# Designing a minibinder against a GGDEF domain-containing protein

The target was a GGDEF domain-containing protein from Parasphingorhabdus sp., and the sequence used may represent just one domain of it.

Target sequence: MGDGTVQLSGYAYWHIKPPFFVESLDYRRQRCVTYGDNCAILFLNVDNLKAVNAAYGRTVGDALLMHVAKILTRHIRETDVAARIGGDEFGLLFEQLNGDEVENKIAFLFGHLNGEEIFHACERIPFGTSIDYCCMGPQDTTDGLMARAEFTTYGSNGRTAWAP

The starting binder had 77 residues: SPKPMSPKTKEFFLEAAEKDKERIRNGEESPEDFGKYLGASPEQRLEFLDRLEEKLRNNPDFSFRALARFKRRFFGQ

The site on the target included a helix carrying E103, A107, F110 and N114, a loop around R124 and P126, and a strand running from T129 to C135. It also took in the loop residues D47 and N48 and a helical stretch around F151.

All structures and binding outcomes described here were predicted by computation, not measured. Each design was made by substitution in the template, meaning the best binder found up to that point.

## Binder helices and flanking loops

The first design combined E11K, F12M and Y37P, and its predicted binding was about on par with the template's. In the binder's first helix, methionine rested against target A107 as phenylalanine had, while positions 11 and 37 had no lasting contact before or after. The pose shifted, and binder F34 and L38 lost their packing against target R124, P126 and F127, apparently at little net cost. The starting binder remained the template.

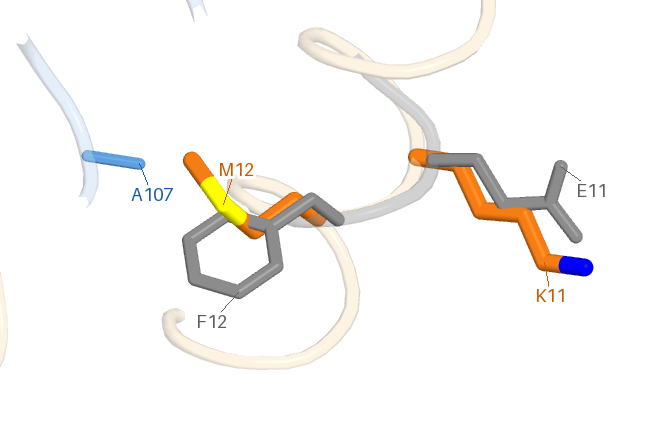
F12M and E11K near target A107, with old side chains in gray, new ones in orange and target residues in blue. These views use one predicted model apiece and draw its polar contacts as dashes; the discussion ignores those that don't recur across predictions.

With F64L and R69H, the modelled association deteriorated, and both substitutions were dropped. In the binder's third helix, F64 had lain against target E103, I106, F110 and Y133, while R69 had formed a salt bridge with target E150. The variant could not be placed reliably on the target. A smaller hydrophobic side chain or the loss of a positive charge could each have been responsible.

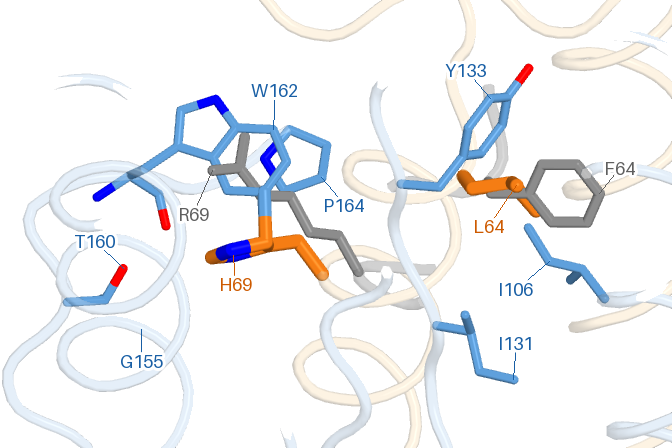
F64L and R69H, shown with target residues including I106, I131 and Y133.

The design carrying K3I, S6T and P31Y was predicted to be better able to bind. All three lay in binder loops. Isoleucine packed against target Y133, which lysine had only grazed, and threonine kept serine's hydrogen bonds to target E103 while adding packing. Tyrosine lay against target N114 and G115, whereas proline had merely brushed E117.

The pose also shifted. Binder D33 gained a backbone hydrogen bond to target N114, binder K36 met target P126, and binder Y37 hydrogen-bonded to target D47, although binder F34 and L38 lost their earlier loop contacts. The added contacts plausibly outweighed these losses. This design became the template.

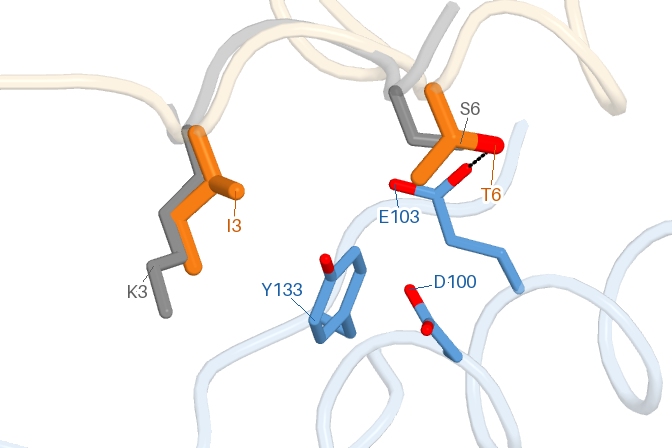
S6T and K3I beside target D100, E103 and Y133.

With Y37P alone, the binder was expected to bind less avidly, so tyrosine stayed. It had hydrogen-bonded to target D47 and packed against D47 and N48; with proline, no dependable pose emerged. Proline lacks the aromatic ring and hydroxyl, and it constrains the backbone. The same substitution had been tolerated in the first design, probably because Y37 had not yet engaged the target.

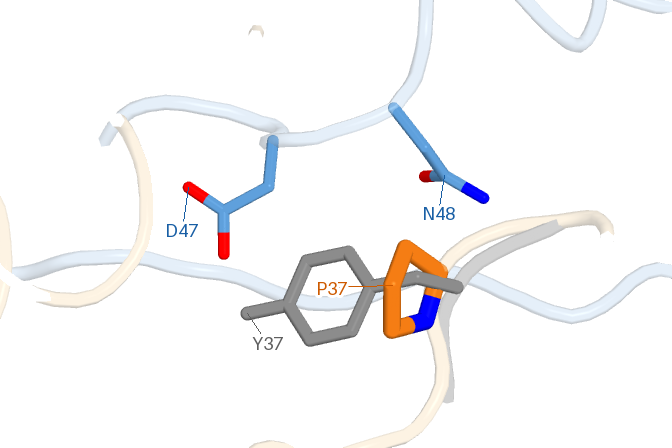
Y37P beside target D47 and N48.

## The binder's central loop and its surroundings

Against the template, D33F won on predicted affinity by a wide margin. Aspartate had offered only a backbone hydrogen bond to target N114. Phenylalanine preserved that bond and laid its ring against target F110 and G111. Because glycine has no side chain, it leaves room on a helix surface, and this nonpolar patch probably suited a ring much better than a carboxylate. Elsewhere, binder T9 gained packing against target E103, and binder E29 a backbone hydrogen bond to target R124. D33F was carried forward.

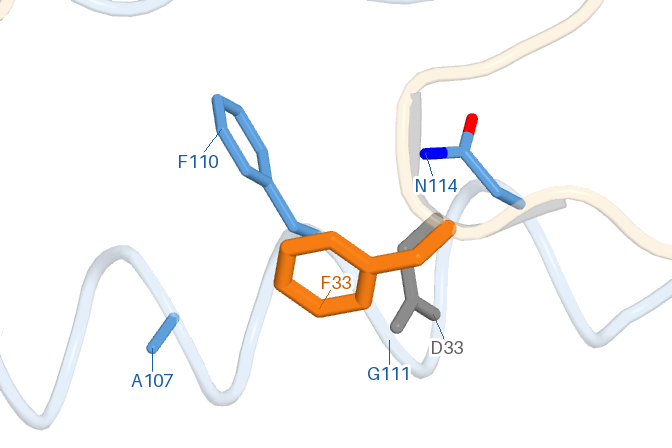
D33F with target A107, F110, G111 and N114.

Under Y31H, F34I and F64Y, computed affinity fell sharply, and the template stood. Histidine hydrogen-bonded to the backbone of target G115 but gave up packing against N114, and position 34 stayed marginal. In the third helix, Y64 kept contact with target I106 and Y133 but lost E103. The backbone hydrogen bonds from binder E29 and F33 also disappeared, and binder R65 came close to the like-charged target R148. Lost bonds, repulsion and a poorly accommodated hydroxyl at position 64 may all have contributed.

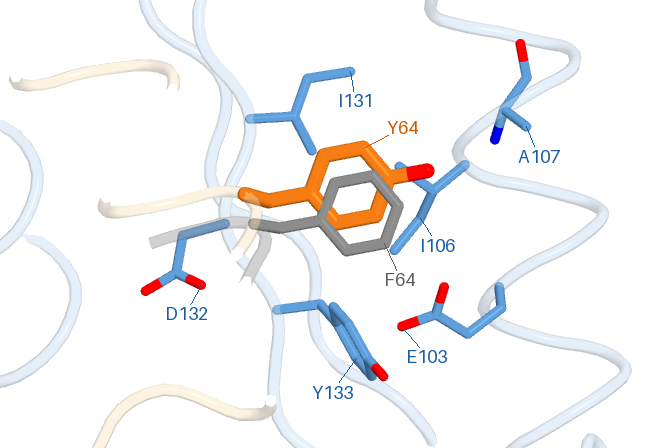
F64Y among target E103, I106, A107, I131, D132 and Y133.

The design with E29D and F33Y came out roughly level with the template in predicted binding and was not adopted. Aspartate kept the backbone hydrogen bond to target R124 and added a salt bridge. Tyrosine kept phenylalanine's contacts and added a hydrogen bond to the backbone of target A107. Polar groups must shed water to pair up, which may explain why the extra bonds brought no clear gain.

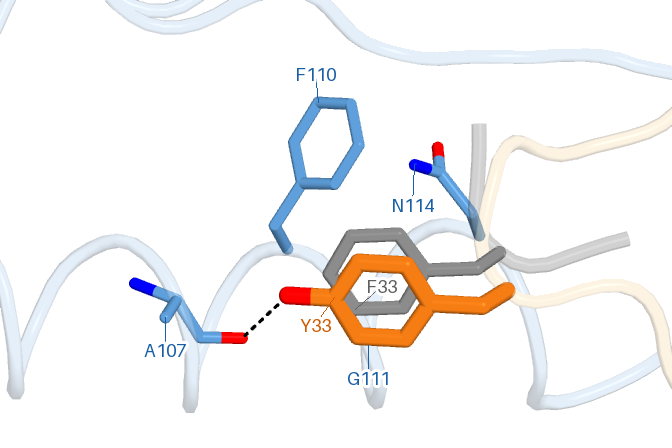
F33Y alongside target A107, F110, G111 and N114.

With K36V and Q77M, the modelled association improved. Lysine had held its positive charge near target R124. Valine removed that charge while retaining packing against target P126 and a backbone-to-backbone hydrogen bond with F127, though not the one with G128. At the binder's C-terminus, methionine settled against target D47 and N48, where glutamine had scarcely reached N48. Binder Y37 gained contact with target G128, and binder L38 left target Y56. Relief of repulsion and fuller terminal packing were both plausible causes, and both substitutions entered the template.

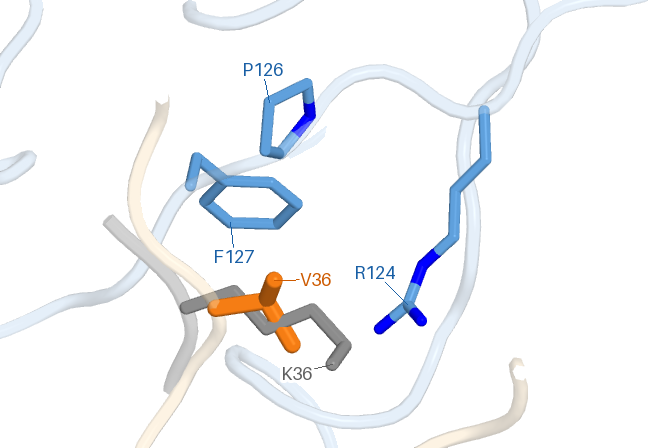
K36V next to target R124, P126 and F127.

The combination of E32L, F33M and L38P was predicted to leave the binder less able to bind, and it was set aside. Position 32 remained at the fringe, and methionine reproduced phenylalanine's contacts with target F110, G111 and N114. Proline still met target P126 but exchanged A51 for N48. The contacts changed too little to explain the decline clearly, though losing a flat ring or constraining the loop could have mattered.

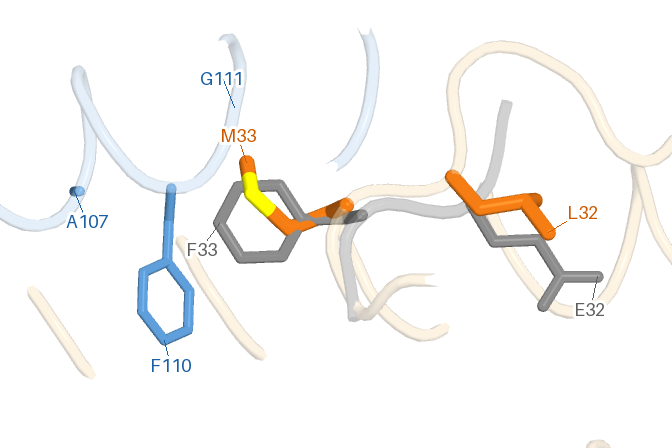
F33M and E32L with target A107, F110 and G111.

## The binder's first helix

With K8L, the binder was expected to bind far less avidly, and lysine was retained. It had only skimmed target N104, whereas leucine packed against A107. However, the pose shifted: binder L38 met target Y56, but binder Y37 lost its hydrogen bond to target D47 and its packing against G128. A local hydrophobic contact seemed to have been gained at the expense of a distant part of the interface.

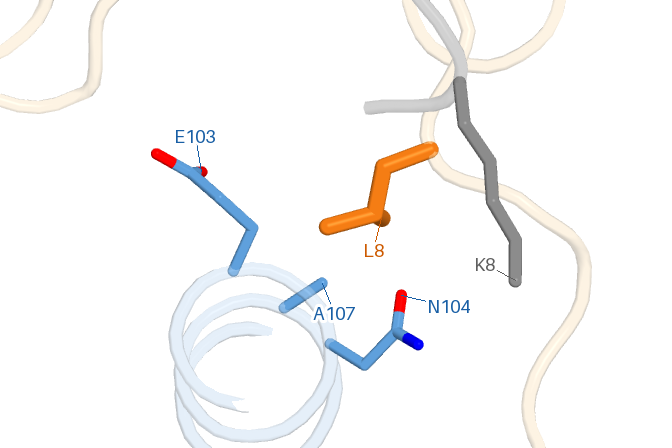
K8L near target E103, N104 and A107.

Against the template, K8H roughly tied on computed affinity and was not kept. Histidine gave up lysine's glancing contact with target N104 and formed no stable replacement. Lysine itself therefore appeared dispensable, which suggested that leucine's penalty had come from the rearrangement it brought.

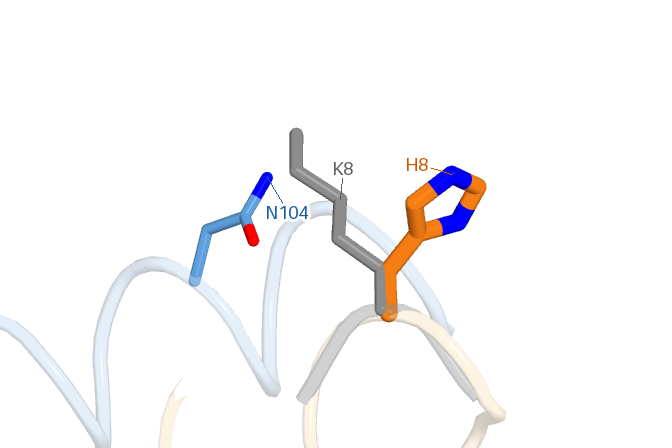
K8H beside target N104.

Under R23K, predicted affinity hardly moved, and the template was unchanged. Neither side chain made a persistent contact with the target, and the positive charge was conserved. Elsewhere, binder Y31 gained a backbone hydrogen bond to target E117 and binder V36 lost packing against target P126, with no evident net effect.

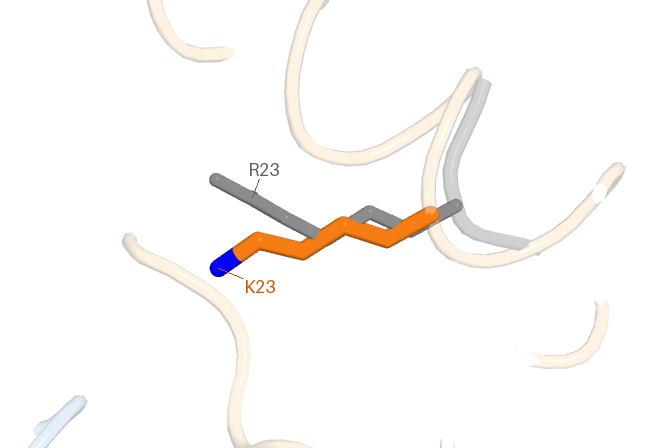
R23K, with no target residue near enough to be drawn.

## The binder's third helix, loops and chain ends

The design with M5N, E29F and K71N was predicted to bind much more loosely than the template and was discarded. In the binder's loops, M5 and E29 had made only faint contact with target E103 and R124, respectively. K71, in the third helix, had formed a salt bridge with target D47 and a hydrogen bond to the backbone of T129. No trustworthy pose was found for the variant. Short, neutral asparagine seemed unlikely to replace that lysine, but K71N was not tested alone.

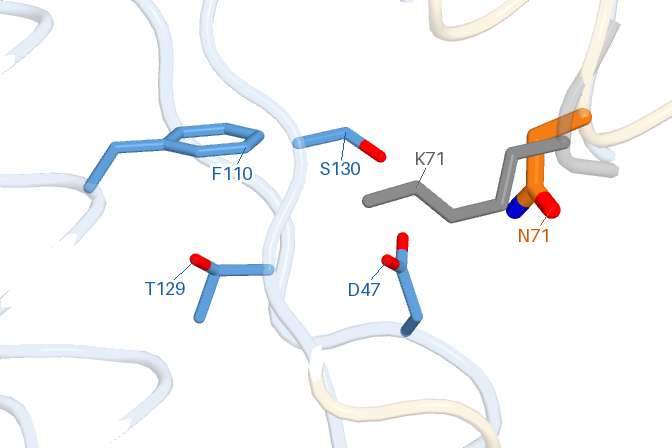
K71N, with the variant overlaid on the template's pose, near target D47, F110, T129 and S130.

With Y31K and F33Y, the modelled association held about steady, and the template stayed. Lysine lay against target E117 instead of N114 and G115, while Y33 again added a hydrogen bond to the backbone of target A107. Binder Y37 also gained packing against target F127. Position 33 thus appeared to accept either aromatic ring, and position 31 seemed to allow some variety.

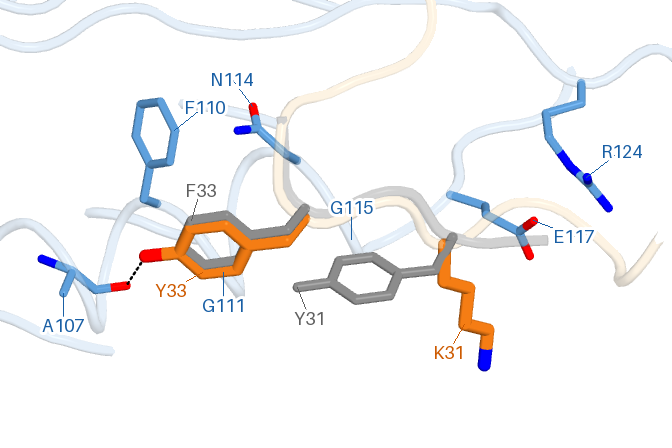
F33Y and Y31K with target residues including A107, F110, N114, G115 and E117.

The E32Q, F34V and M77F design was computed to be less able to bind and went no further. Positions 32 and 34 remained peripheral, and phenylalanine met target D47 and N48 as methionine had. However, binder F33 lost its backbone hydrogen bond to target N114, and binder V36 lost its hold on target P126 and F127. A less well seated central loop was a plausible cause, though it could not be traced to one substitution.

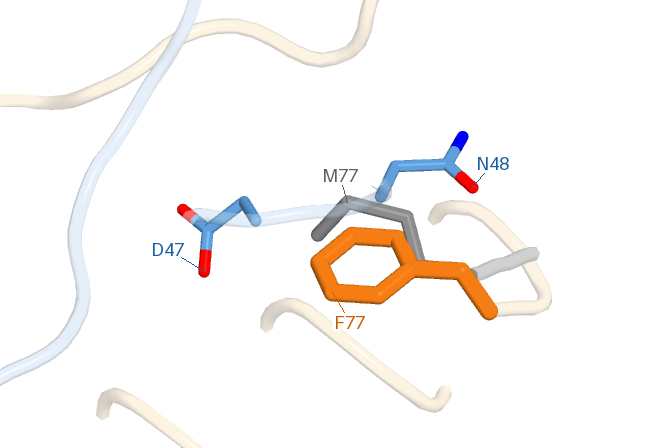
M77F beside target D47 and N48.

With K8H and M77I, the binder was expected to bind less avidly, so neither was adopted. Histidine grazed target N104, as lysine had. Isoleucine kept contact with target D47 but not N48, and new packing of binder A68 and R72 against target F151 evidently did not compensate. Since K8H alone had been neutral, M77I was the likelier cause, perhaps because its branched side chain lacked methionine's reach and flexibility.

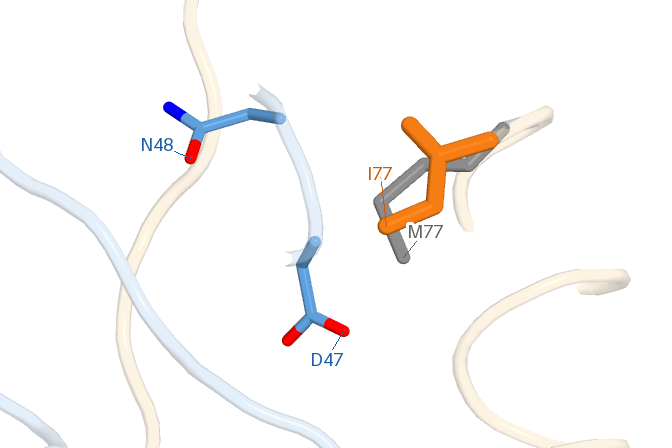
M77I next to target D47 and N48.

Against the template, the design with F64I, R65Y and L67Y lost heavily on predicted affinity and was rejected. All three lay in the third helix. F64 had packed against target E103, I106 and Y133, and L67 against target F110. R65 had formed a salt bridge with target D132, hydrogen-bonded to T152 and leaned on F151. The variant had no reliable placement, so it could only be inferred that removing the charge and reshaping the hydrophobic face together spoiled the fit.

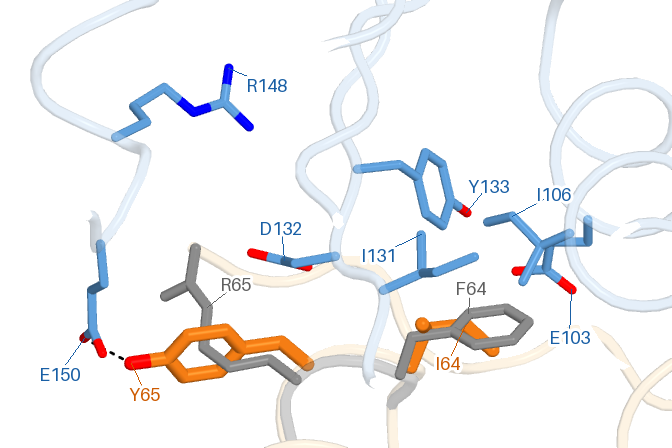
F64I and R65Y with target residues including I106, D132, Y133 and R148.

Under T6S, a return to the starting residue, computed affinity stayed about the same, and the template kept threonine. Serine preserved the backbone and side-chain hydrogen bonds to target E103 but lost the packing, while binder V36 gained contact with target R124. Threonine's extra methyl group therefore seemed to matter little, suggesting that the earlier gain had owed more to K3I, P31Y or both.

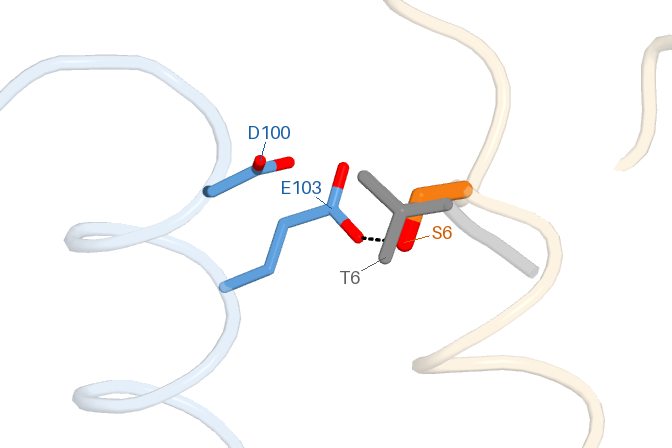
T6S near target D100 and E103.

## The whole interface

The best design carried K3I, S6T, P31Y, D33F, K36V and Q77M. It was predicted to bind far better than the starting binder, and its interface was modelled with confidence.

Final sequence: SPIPMTPKTKEFFLEAAEKDKERIRNGEESYEFFGVYLGASPEQRLEFLDRLEEKLRNNPDFSFRALARFKRRFFGM

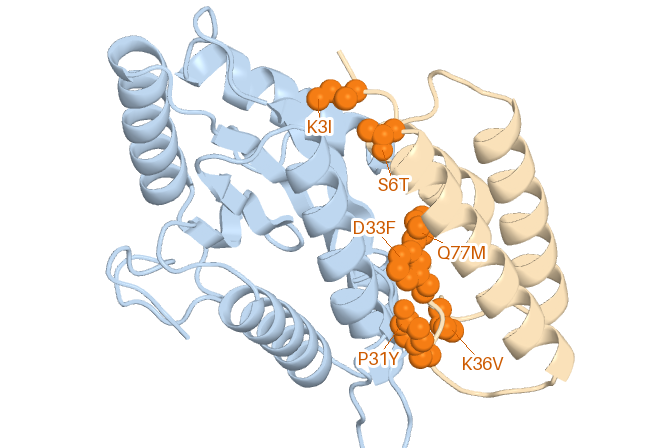
The final complex, with the target in pale blue, the binder in pale orange and side chains that differ from the start as orange spheres.

In the binder's central loop, the predictions favored an aromatic residue at position 33 over target F110 and G111. Phenylalanine there gave the clearest single gain, and tyrosine appeared comparable. They also favored tyrosine at 37, hydrogen-bonded to target D47. Uncharged valine at 36 near target R124 and flexible methionine at 77 against target D47 and N48 were favored as a pair.

In the third helix, the preferred designs kept hydrophobic F64 against target I106 and Y133 and L67 against target F110, with positive R65 and K71 opposite target D132 and D47. These positions were changed only in combinations, so their individual importance remained an inference. Near the binder's N-terminus, small hydroxyl side chains at 6 and 9 engaged target E103, and isoleucine at 3 rested on target Y133.

The predictions argued against leucine at binder position 8, proline in place of an engaged Y37, and the combinations that replaced F64, K71 or M77. An extra contact did not reliably raise predicted affinity, especially when the central loop lost hydrogen bonds in exchange.